Side-chain swaps in an antibody against a YceI-like protein

The starting design is an antibody Fv that sits against a set of strands and neighbouring loops on a lipid/polyisoprenoid-binding YceI-like domain-containing protein from Bacteroidota. Every structure and outcome here is computed, and none is measured.

Target sequence: MEQLRICLGILAWLVFGNTVSGQSHFIARDGMIHFKSDAPLELIEARSEHLSGVLQPESDGFAFSVDIRSFQGFNSPLQREHFNENYLESRRFPRATFTGKIIEDIDFSEPGSYEVRAKGQLEVHGVRQERIIKGRLDIGKDGIRISAAFSVLLEDHQISIPQIVYQKIAEEILVDLNINLRPLEAK

Starting design: VH: EVQLVESGGGLVQPGGSLRLSCAASGFKLYLDDMNWVRQAPGKGLEWVGQIKSILDEGTTHYAESVKGRFTISRDDSKNSLYLQMNSLKTEDTAVYYCARENLMTAGPAEYWGQGTTVTVSS VL: DIVMTQTPLSLSVTPGQPASISCKSSQSLLKDGEYSLLNWVLQKPGQSPQRLIYEVSYRASGVPDRFSGSGSGTDFTLKISRVEAEDVGVYYCMQDLSYITFGQGTKLEIK

Predicted structure:
């Protein structure tokens, strides 16, 4: 009688324990992304507080996007207008995206700070480039903080710099980002 | 190449149920807002409902004419969108389209399926 | 809900003549003070709907330049500078600021 009750309890645990659906995507819509054009005659900076991101631990897959028209700052409203209308053509190409997979095999259940390489397609101005971007994952109890810094060459994304502004707009744009992804509970 | 293919239409009696499917290829369906739109014979386009991307936690919204009777869902592993239609009425007779909300190009509904026909008749 | 009202509901146009379709929304379609989310969709006979114009005035890929859109706030217009036989069908204005709603449609015919 005692051993039968123990066996039934172990069997019930194995059945329910093996079917626990605890995995979820990690998401955010309020990440920060900042870029800097550091040219000889002018420094241009802009920032968005609307970087969106998804991380799926089971596949190590990720997707990040930002609406180009959400960037604020610049040195003047006219400069922002030119950024959107003349350089990025943001009405035609409204978003920049980076989608792919983390190269390292990360245990997302283990808290800690991890340096990773994200391999994916960076799409800016409608032009895709395969990139490997280094980042840091800070995995904690309440989510995953991601930070990264990298550069983008304007010519890789077919963004032309007119000769008249050649010394005011850098060919290599410096980008940094920070986003706090939170778990999405299964419904 | 982005493609949307609806299926599951057919003839059903009033009060019956039917489940429509929309298979997506060329993009990850859960990253976009997805819509159902219908067109009754000889009538205009009518929005039925939307499921938001996973970034908005996949919340669903419905036109008043179908609220409480229709349910939108998706299966990320099959890259497919579904419309569960319950308590069907003759007024639900229509061609049903799925439409993708968003790409790198601006604007909604750039990609439409070919539609699937639902007929609710005695 | 945002209500979209189209006028006229039917047009009969001689080939080569212009056509104009009006769309009025029950509230402003302006997003973030910068962009109006008003679109035009064409459904040709026996076909699925296709996007014609987005963000008021931007033509979708493959749309001829005889199609133009204009307007702001709550009042929008689609113009066809010279109607051709292939332009027959039903034209819908569509907002995507708050979910999606369509106008009633304007049927364009050749007379």
């Amino acid at each position: 009688m005692e051993q039968l009750r123990i066996c039934l309890g172990i069997l019930a645990w194995l059945v329910f324990g093996n079917t626990v659906s605890g995995q979820s995507h990690f998401i955010a819509r309020d990440g920060m992304i900042h870029f800097k054009s550091d040219a000889p005659l002018e420094l241009i900076e802009a920032r968005s507080e609307h970087l969106s991101g998804v991380l799926q631990p089971e596949s190590d897959g990720f997707a990040f996007s930002v609406d180009i028209r959400s960037f604020q700052g610049f040195n003047s409203p006219l400069q922002r207008e030119h950024f959107n209308e003349n350089y990025l053509e943001s009405r035609r190409f409204p978003r920049a995206t980076f989608t792919g997979k983390i190269i390292e095999d990360i245990d997302f259940s283990e808290p800690g700070s991890y340096e990773v390489r994200a391999k994916g397609q960076l799409e800016v101005h409608g032009v895709r480039q395969e990139r490997i971007i280094k980042g840091r994952l800070d995995i904690g109890k309440d989510g995953i903080r991601i930070s990264a810094a990298f550069s983008v060459l304007l010519e890789d994304h077919q963004i032309s710099i007119p000769q008249i502004v050649y010394q005011k707009i850098a060919e290599e744009i410096l980008v940094d980002l920070n986003i706090n992804l939170r778990p999405l509970e299964a419904k | 190449e982005v493609q949307l293919v609806e299926s599951g239409g057919g003839l059903v009696q009033p009060g019956g149920s039917l489940r429509l499917s929309c298979a997506a290829s060329g993009f990850k369906l859960y990253l976009d807002d997805m819509n159902w739109v219908r067109q009754a014979p000889g009538k205009g386009l009518e929005w039925v409902g939307q499921i938001k991307s996973i970034l908005d936690e996949g919340t669903t919204h419905y036109a008043e004419s179908v609220k409480g009777r229709f349910t939108i869902s998706r299966d990320d592993s099959k890259n497919s969108l579904y419309l569960q239609m319950n308590s069907l009425k003759t007024e639900d007779t229509a061609v049903y389209y799925c439409a993708r909300e968003n790409l790198m190009t601006a604007g909604p509904a750039e990609y439409w399926g070919q539609g699937t026909t639902v007929t609710v008749s005695s | 809900d945002i209500v979209m009202t189209q006028t006229p509901l039917s047009l009969s146009v001689t080939p080569g003549q212009p056509a104009s379709i009006s769309c009025k929304s029950s509230q402003s379609l302006l997003k973030d003070g910068e962009y109006s989310l008003l679109n035009w969709v064409l459904q040709k006979p026996g076909q699925s709907p296709q996007r014609l114009i987005y963000e008021v005035s931007y033509r979708a890929s493959g749309v001829p330049d005889r199609f133009s859109g204009s307007g702001s706030g709550t009042d929008f217009t689609l113009k066809i500078s010279r109607v051709e036989a292939e332009d027959v069908g039903v034209y819908y204005c569509m907002q995507d600021l708050s979910y999606i709603t369509f106008g009633q449609g304007t049927k364009l015919e050749i007379k």

HC and LC mark heavy- and light-chain residues, numbered sequentially along each chain. HC Leu31, HC Ile54 and HC Leu55 cover a largely nonpolar patch that includes target Val54, Ala63 and Leu184, while HC Asp56 pairs with target Arg29. HC Met104 rests against target Arg95 and Thr97, and the light chain meets target Arg69, Arg80 and Arg91 with glutamates and tyrosines. Each variant is made from, and compared with, the best design so far, called the reference.

Q: Does predicted binding rise after HC p.Asn102Ala and HC p.Ala106Ser?

A: Yes, it rises sharply in the prediction, and this variant becomes the reference. In CDR-H3, HC Ala102 grazes target Arg95, where the asparagine has no lasting contact. HC Ser106 trades alanine's contact with target Pro94 for packing against Glu123 and a hydrogen bond to Arg128. HC Met104 also gains target Ser52, Gly53 and Ala63. A small hydroxyl plausibly suits those charged neighbours, but neither swap can be credited alone.

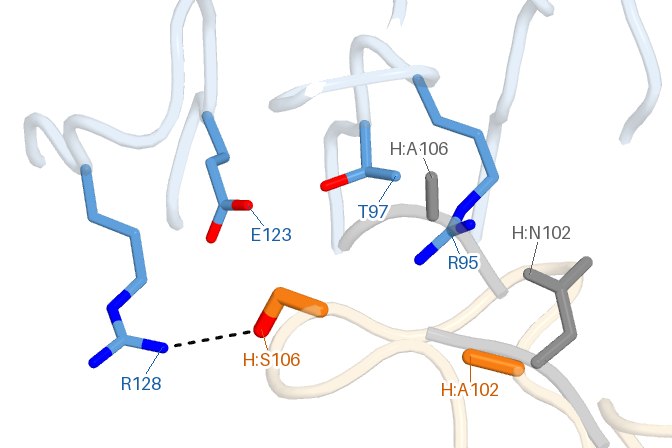
HC p.Ala106Ser and HC p.Asn102Ala, with old side chains gray, new ones orange, and target Arg95, Thr97, Glu123 and Arg128 blue. Here and below, any dashes link polar atoms that lie close in one sampled model; the discussion ignores those that don't recur across predictions.

Q: Should I prioritize HC p.Ser106Lys when choosing which binders to make?

A: No, deprioritize it; predicted binding falls steeply. Lysine loses serine's contacts with target Glu123 and Arg128 and finds no stable partner. It may be too long here, or repelled by the arginine.

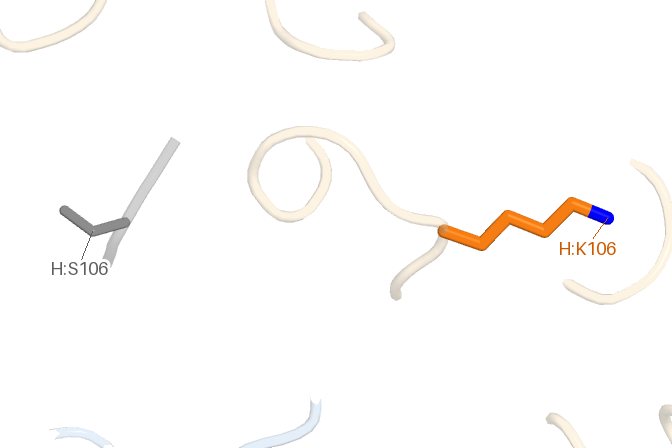
HC p.Ser106Lys in close-up, with no target residue near enough to draw.

Q: Can HC p.Leu31Tyr be regarded as beneficial for engaging the target?

A: No, it is predicted to be strongly detrimental. Like leucine, tyrosine at this CDR-H1 position touches target Val54 and Ala63, but HC Met104 loses target Ser52, Gly53 and Phe64. The larger ring may crowd the patch that both binder residues share.

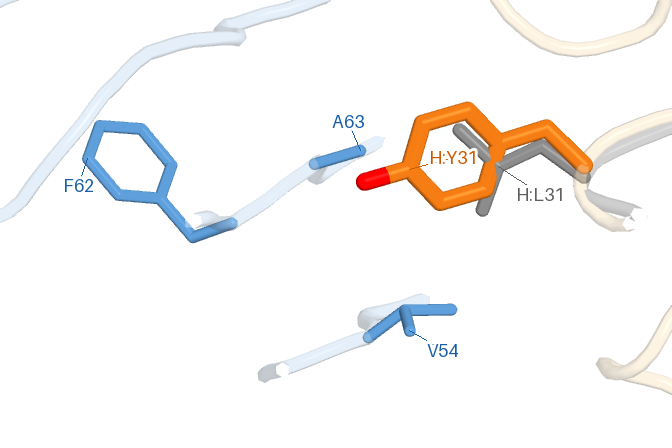
HC p.Leu31Tyr beside target Val54, Phe62 and Ala63.

Q: How do HC p.Glu57Asp and HC p.Ala102Val affect binding?

A: Very unfavourably: modelled binding suffers greatly. In the reference, HC Glu57 of CDR-H2 lies against target Leu184, and HC Ala102 brushes target Arg95. The variant cannot be placed reliably, so contacts cannot show whether the shorter acid or the branched valine is responsible.

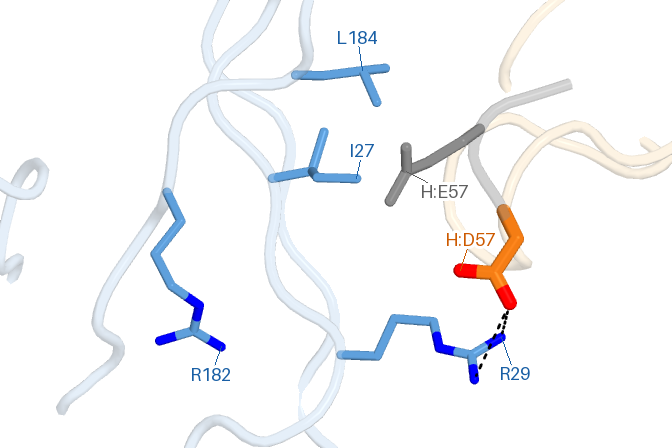
HC p.Glu57Asp with target Ile27, Arg29, Arg182 and Leu184.

Q: Does predicted binding rise after HC p.Asp56Thr and LC p.Tyr35Asn?

A: No, it is predicted to drop a long way. The swaps remove the charge that pairs with target Arg29 and the CDR-L1 ring that lies against target Arg69. Either loss could matter, but the new arrangement is too uncertain to read.

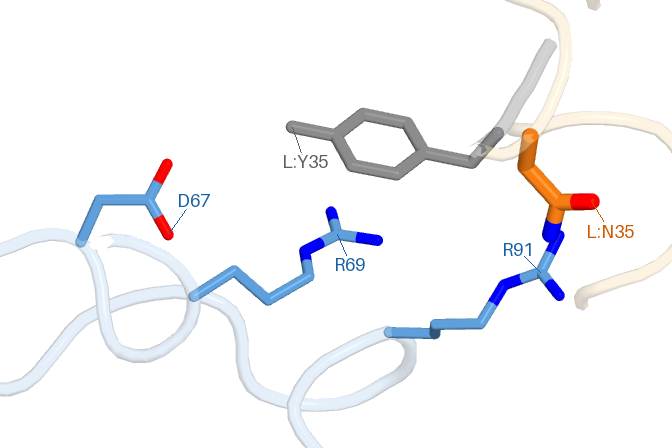
LC p.Tyr35Asn, overlaid on the reference pose, with target Asp67, Arg69 and Arg91.

Q: Does HC p.Met104Thr deserve priority?

A: No; expected binding is much weaker. Methionine reaches across target Ser52, Gly53, Ala63, Phe64 and Ser65, whereas threonine meets target Thr97 and Glu123. The antibody shifts, and HC Leu31 loses target Val54. A long, flexible side chain seems to settle on these strands in a way that a short, branched one cannot.

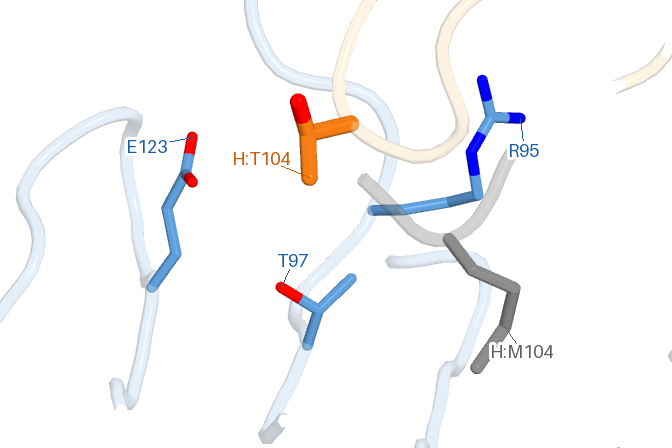
HC p.Met104Thr near target Arg95, Thr97 and Glu123.

Q: Can HC p.Asp56Trp with LC p.Tyr54Trp be considered beneficial?

A: No, the pair is computed to be highly detrimental. HC Trp56 touches target Arg29 but cannot form aspartate's salt bridge. In the framework, LC Trp54 lies against target Arg91 and Arg92 without tyrosine's hydrogen bond to the Arg91 backbone. HC Ser106 also loses its bond to target Arg128. Added bulk apparently fails to replace these polar links.

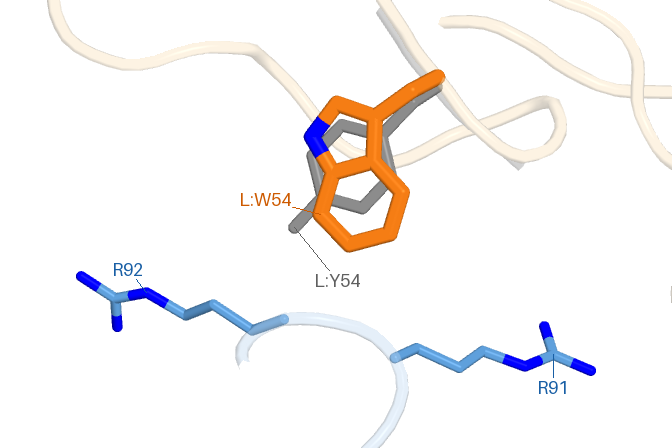
LC p.Tyr54Trp beside target Arg91 and Arg92.

Q: What is the effect of HC p.Tyr30Trp on binding?

A: Unfavourable: predicted binding suffers severely. The CDR-H1 tyrosine rests on target His25, while the tryptophan variant has no dependable placement. The larger ring may not fit, though no contacts confirm this.

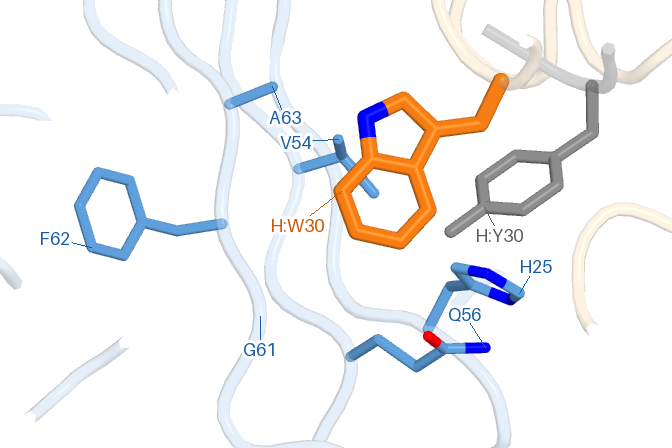
HC p.Tyr30Trp with target His25, Val54, Gln56 and Ala63 among the residues drawn.

Q: Does modelled binding rise after HC p.Ala102Asp and HC p.Thr105Ser?

A: No, modelled binding falls. HC Asp102 gains a backbone hydrogen bond with target Arg95, but HC Ser105 loses the one threonine makes and only skims that residue. Hydrogen bonds from HC Ser106 to target Arg128 and from LC Tyr58 to target Arg91 also disappear, so the losses probably outweigh the gain.

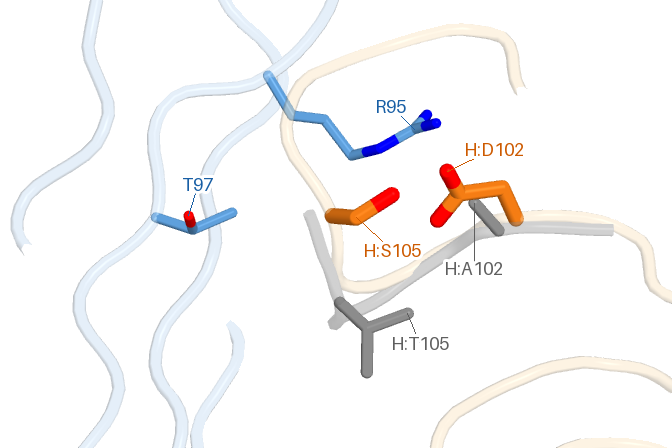
HC p.Thr105Ser and HC p.Ala102Asp near target Arg95 and Thr97.

Q: Should I prioritize HC p.Asp56Lys with LC p.Tyr58Trp?

A: No, set it aside; predicted binding falls sharply. Lysine puts a positive charge where aspartate pairs with target Arg29, and tryptophan replaces a CDR-L2 tyrosine that both touches and hydrogen-bonds to target Arg91. Repulsion is a plausible contributor, but there is no trustworthy pose in which to check it.

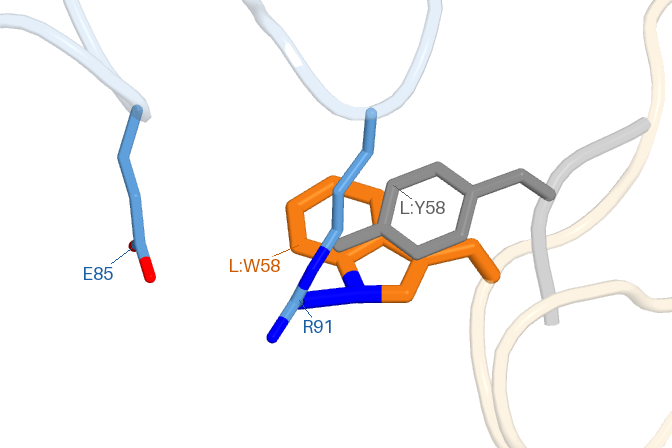
LC p.Tyr58Trp with target Glu85 and Arg91.

Q: Can LC p.Glu55Leu be regarded as helpful for engagement?

A: No, it is predicted to be very harmful. This CDR-L2 glutamate forms salt bridges with target Arg69 and Arg91, while leucine hardly reaches the latter. LC Glu34 picks up a bridge to target Arg69, apparently without making up the loss. This lone swap suggests that a negative charge belongs between these arginines.

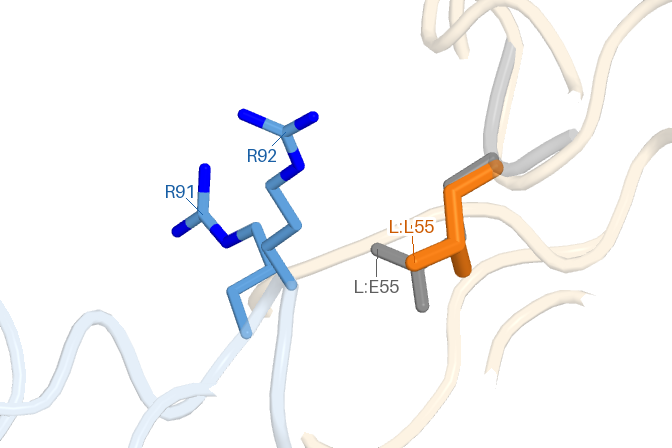
LC p.Glu55Leu beside target Arg91 and Arg92.

Q: How would you characterise HC p.Asp56Ser with LC p.Tyr35Trp?

A: Unfavourable: computed binding weakens. HC Ser56 keeps only a glancing contact with target Arg29, while LC Trp35 lies against target Arg69 as tyrosine does. The missing salt bridge is the likelier cause, although the swaps are not tested apart.

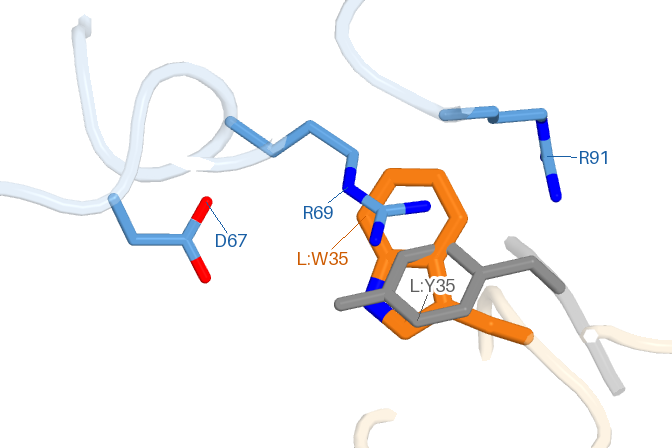
LC p.Tyr35Trp with target Asp67, Arg69 and Arg91.

Q: Does expected binding rise after HC p.Leu31Met and LC p.Glu34Pro?

A: No, a large fall is predicted. In the reference, the leucine covers target Val54 and Ala63, and the glutamate pairs with target Arg80. Proline removes that charge and may distort CDR-L1, but the variant's position is too uncertain to assign a cause.

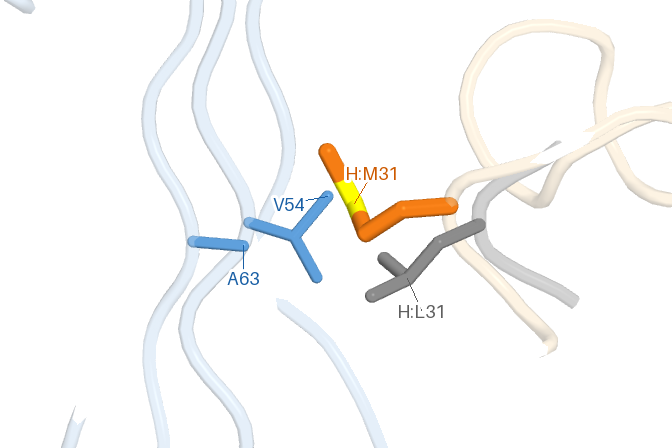
HC p.Leu31Met beside target Val54 and Ala63.

Q: Should I prioritize HC p.Gly107Ile?

A: Yes; predicted binding rises, and the swap joins the reference. Glycine only brushes target Arg95 and Glu123, whereas isoleucine reaches target Phe93, and HC Ala102 gains a backbone hydrogen bond with target Arg95. Nonpolar contact with the ring may explain the gain. HC Met104 loses target Ser52, Gly53 and Phe64 here too, so those losses alone need not be damaging.

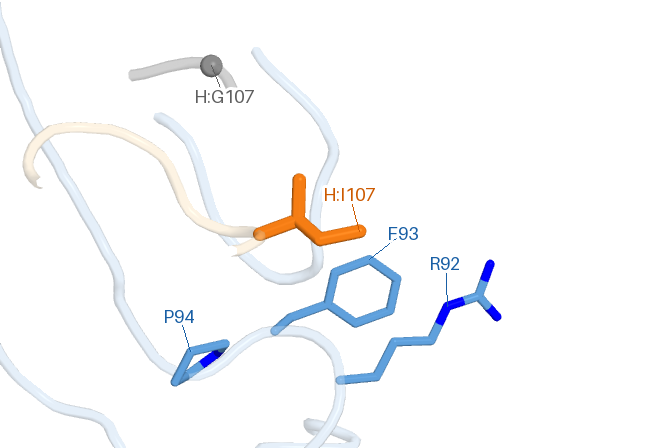
HC p.Gly107Ile near target Arg92, Phe93 and Pro94.

Q: Can HC p.Leu103Asp be regarded as beneficial for engagement?

A: Yes, it is predicted to be beneficial and is carried forward. Leucine's backbone hydrogen bond with target Arg95 gives way to a salt bridge from aspartate to target Arg29. HC Glu57 also gains a bridge to target Arg182, while HC Tyr30 loses target His25 and Gln56. Better charge pairing probably outweighs those losses.

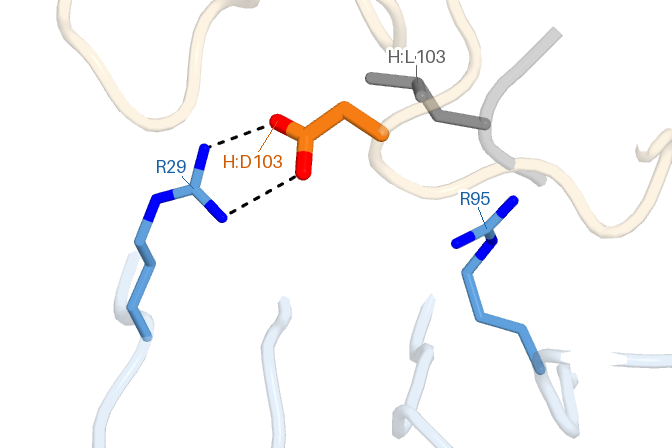
HC p.Leu103Asp with target Arg29 and Arg95.

The best design overall carries HC p.Asn102Ala, HC p.Leu103Asp, HC p.Ala106Ser and HC p.Gly107Ile. It is predicted to bind far better than the start, with a confidently modelled interface.

Final design: VH: EVQLVESGGGLVQPGGSLRLSCAASGFKLYLDDMNWVRQAPGKGLEWVGQIKSILDEGTTHYAESVKGRFTISRDDSKNSLYLQMNSLKTEDTAVYYCAREADMTSIPAEYWGQGTTVTVSS VL: DIVMTQTPLSLSVTPGQPASISCKSSQSLLKDGEYSLLNWVLQKPGQSPQRLIYEVSYRASGVPDRFSGSGSGTDFTLKISRVEAEDVGVYYCMQDLSYITFGQGTKLEIK

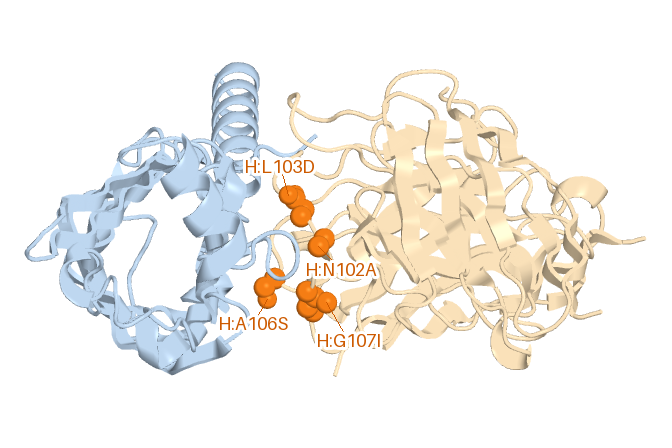
The whole final complex, with the target pale blue, the binder pale orange, and side chains that differ from the start as orange spheres.

Against this target, the predictions favor nonpolar packing on the strands, with acids facing the surrounding arginines. HC Leu31, HC Ile54, HC Leu55 and the long HC Met104 cover the patch around target Val54 and Ala63. HC Asp56 and HC Asp103 meet target Arg29, HC Glu57 meets target Arg182, LC Glu34 meets target Arg80, and LC Glu55 bridges target Arg69 and Arg91, flanked by LC Tyr35, LC Tyr54 and LC Tyr58.

In CDR-H3, they favor a small hydroxyl at HC position 106 beside target Glu123, with HC Ala102 and HC Thr105 retained. They also prefer isoleucine to glycine at HC position 107, although its contact with target Phe93 is not evident in the final interface. They argue against removing the acids that pair with arginines, enlarging the side chains at HC positions 30 and 31, shortening HC Met104 to threonine, or placing lysine at HC position 106.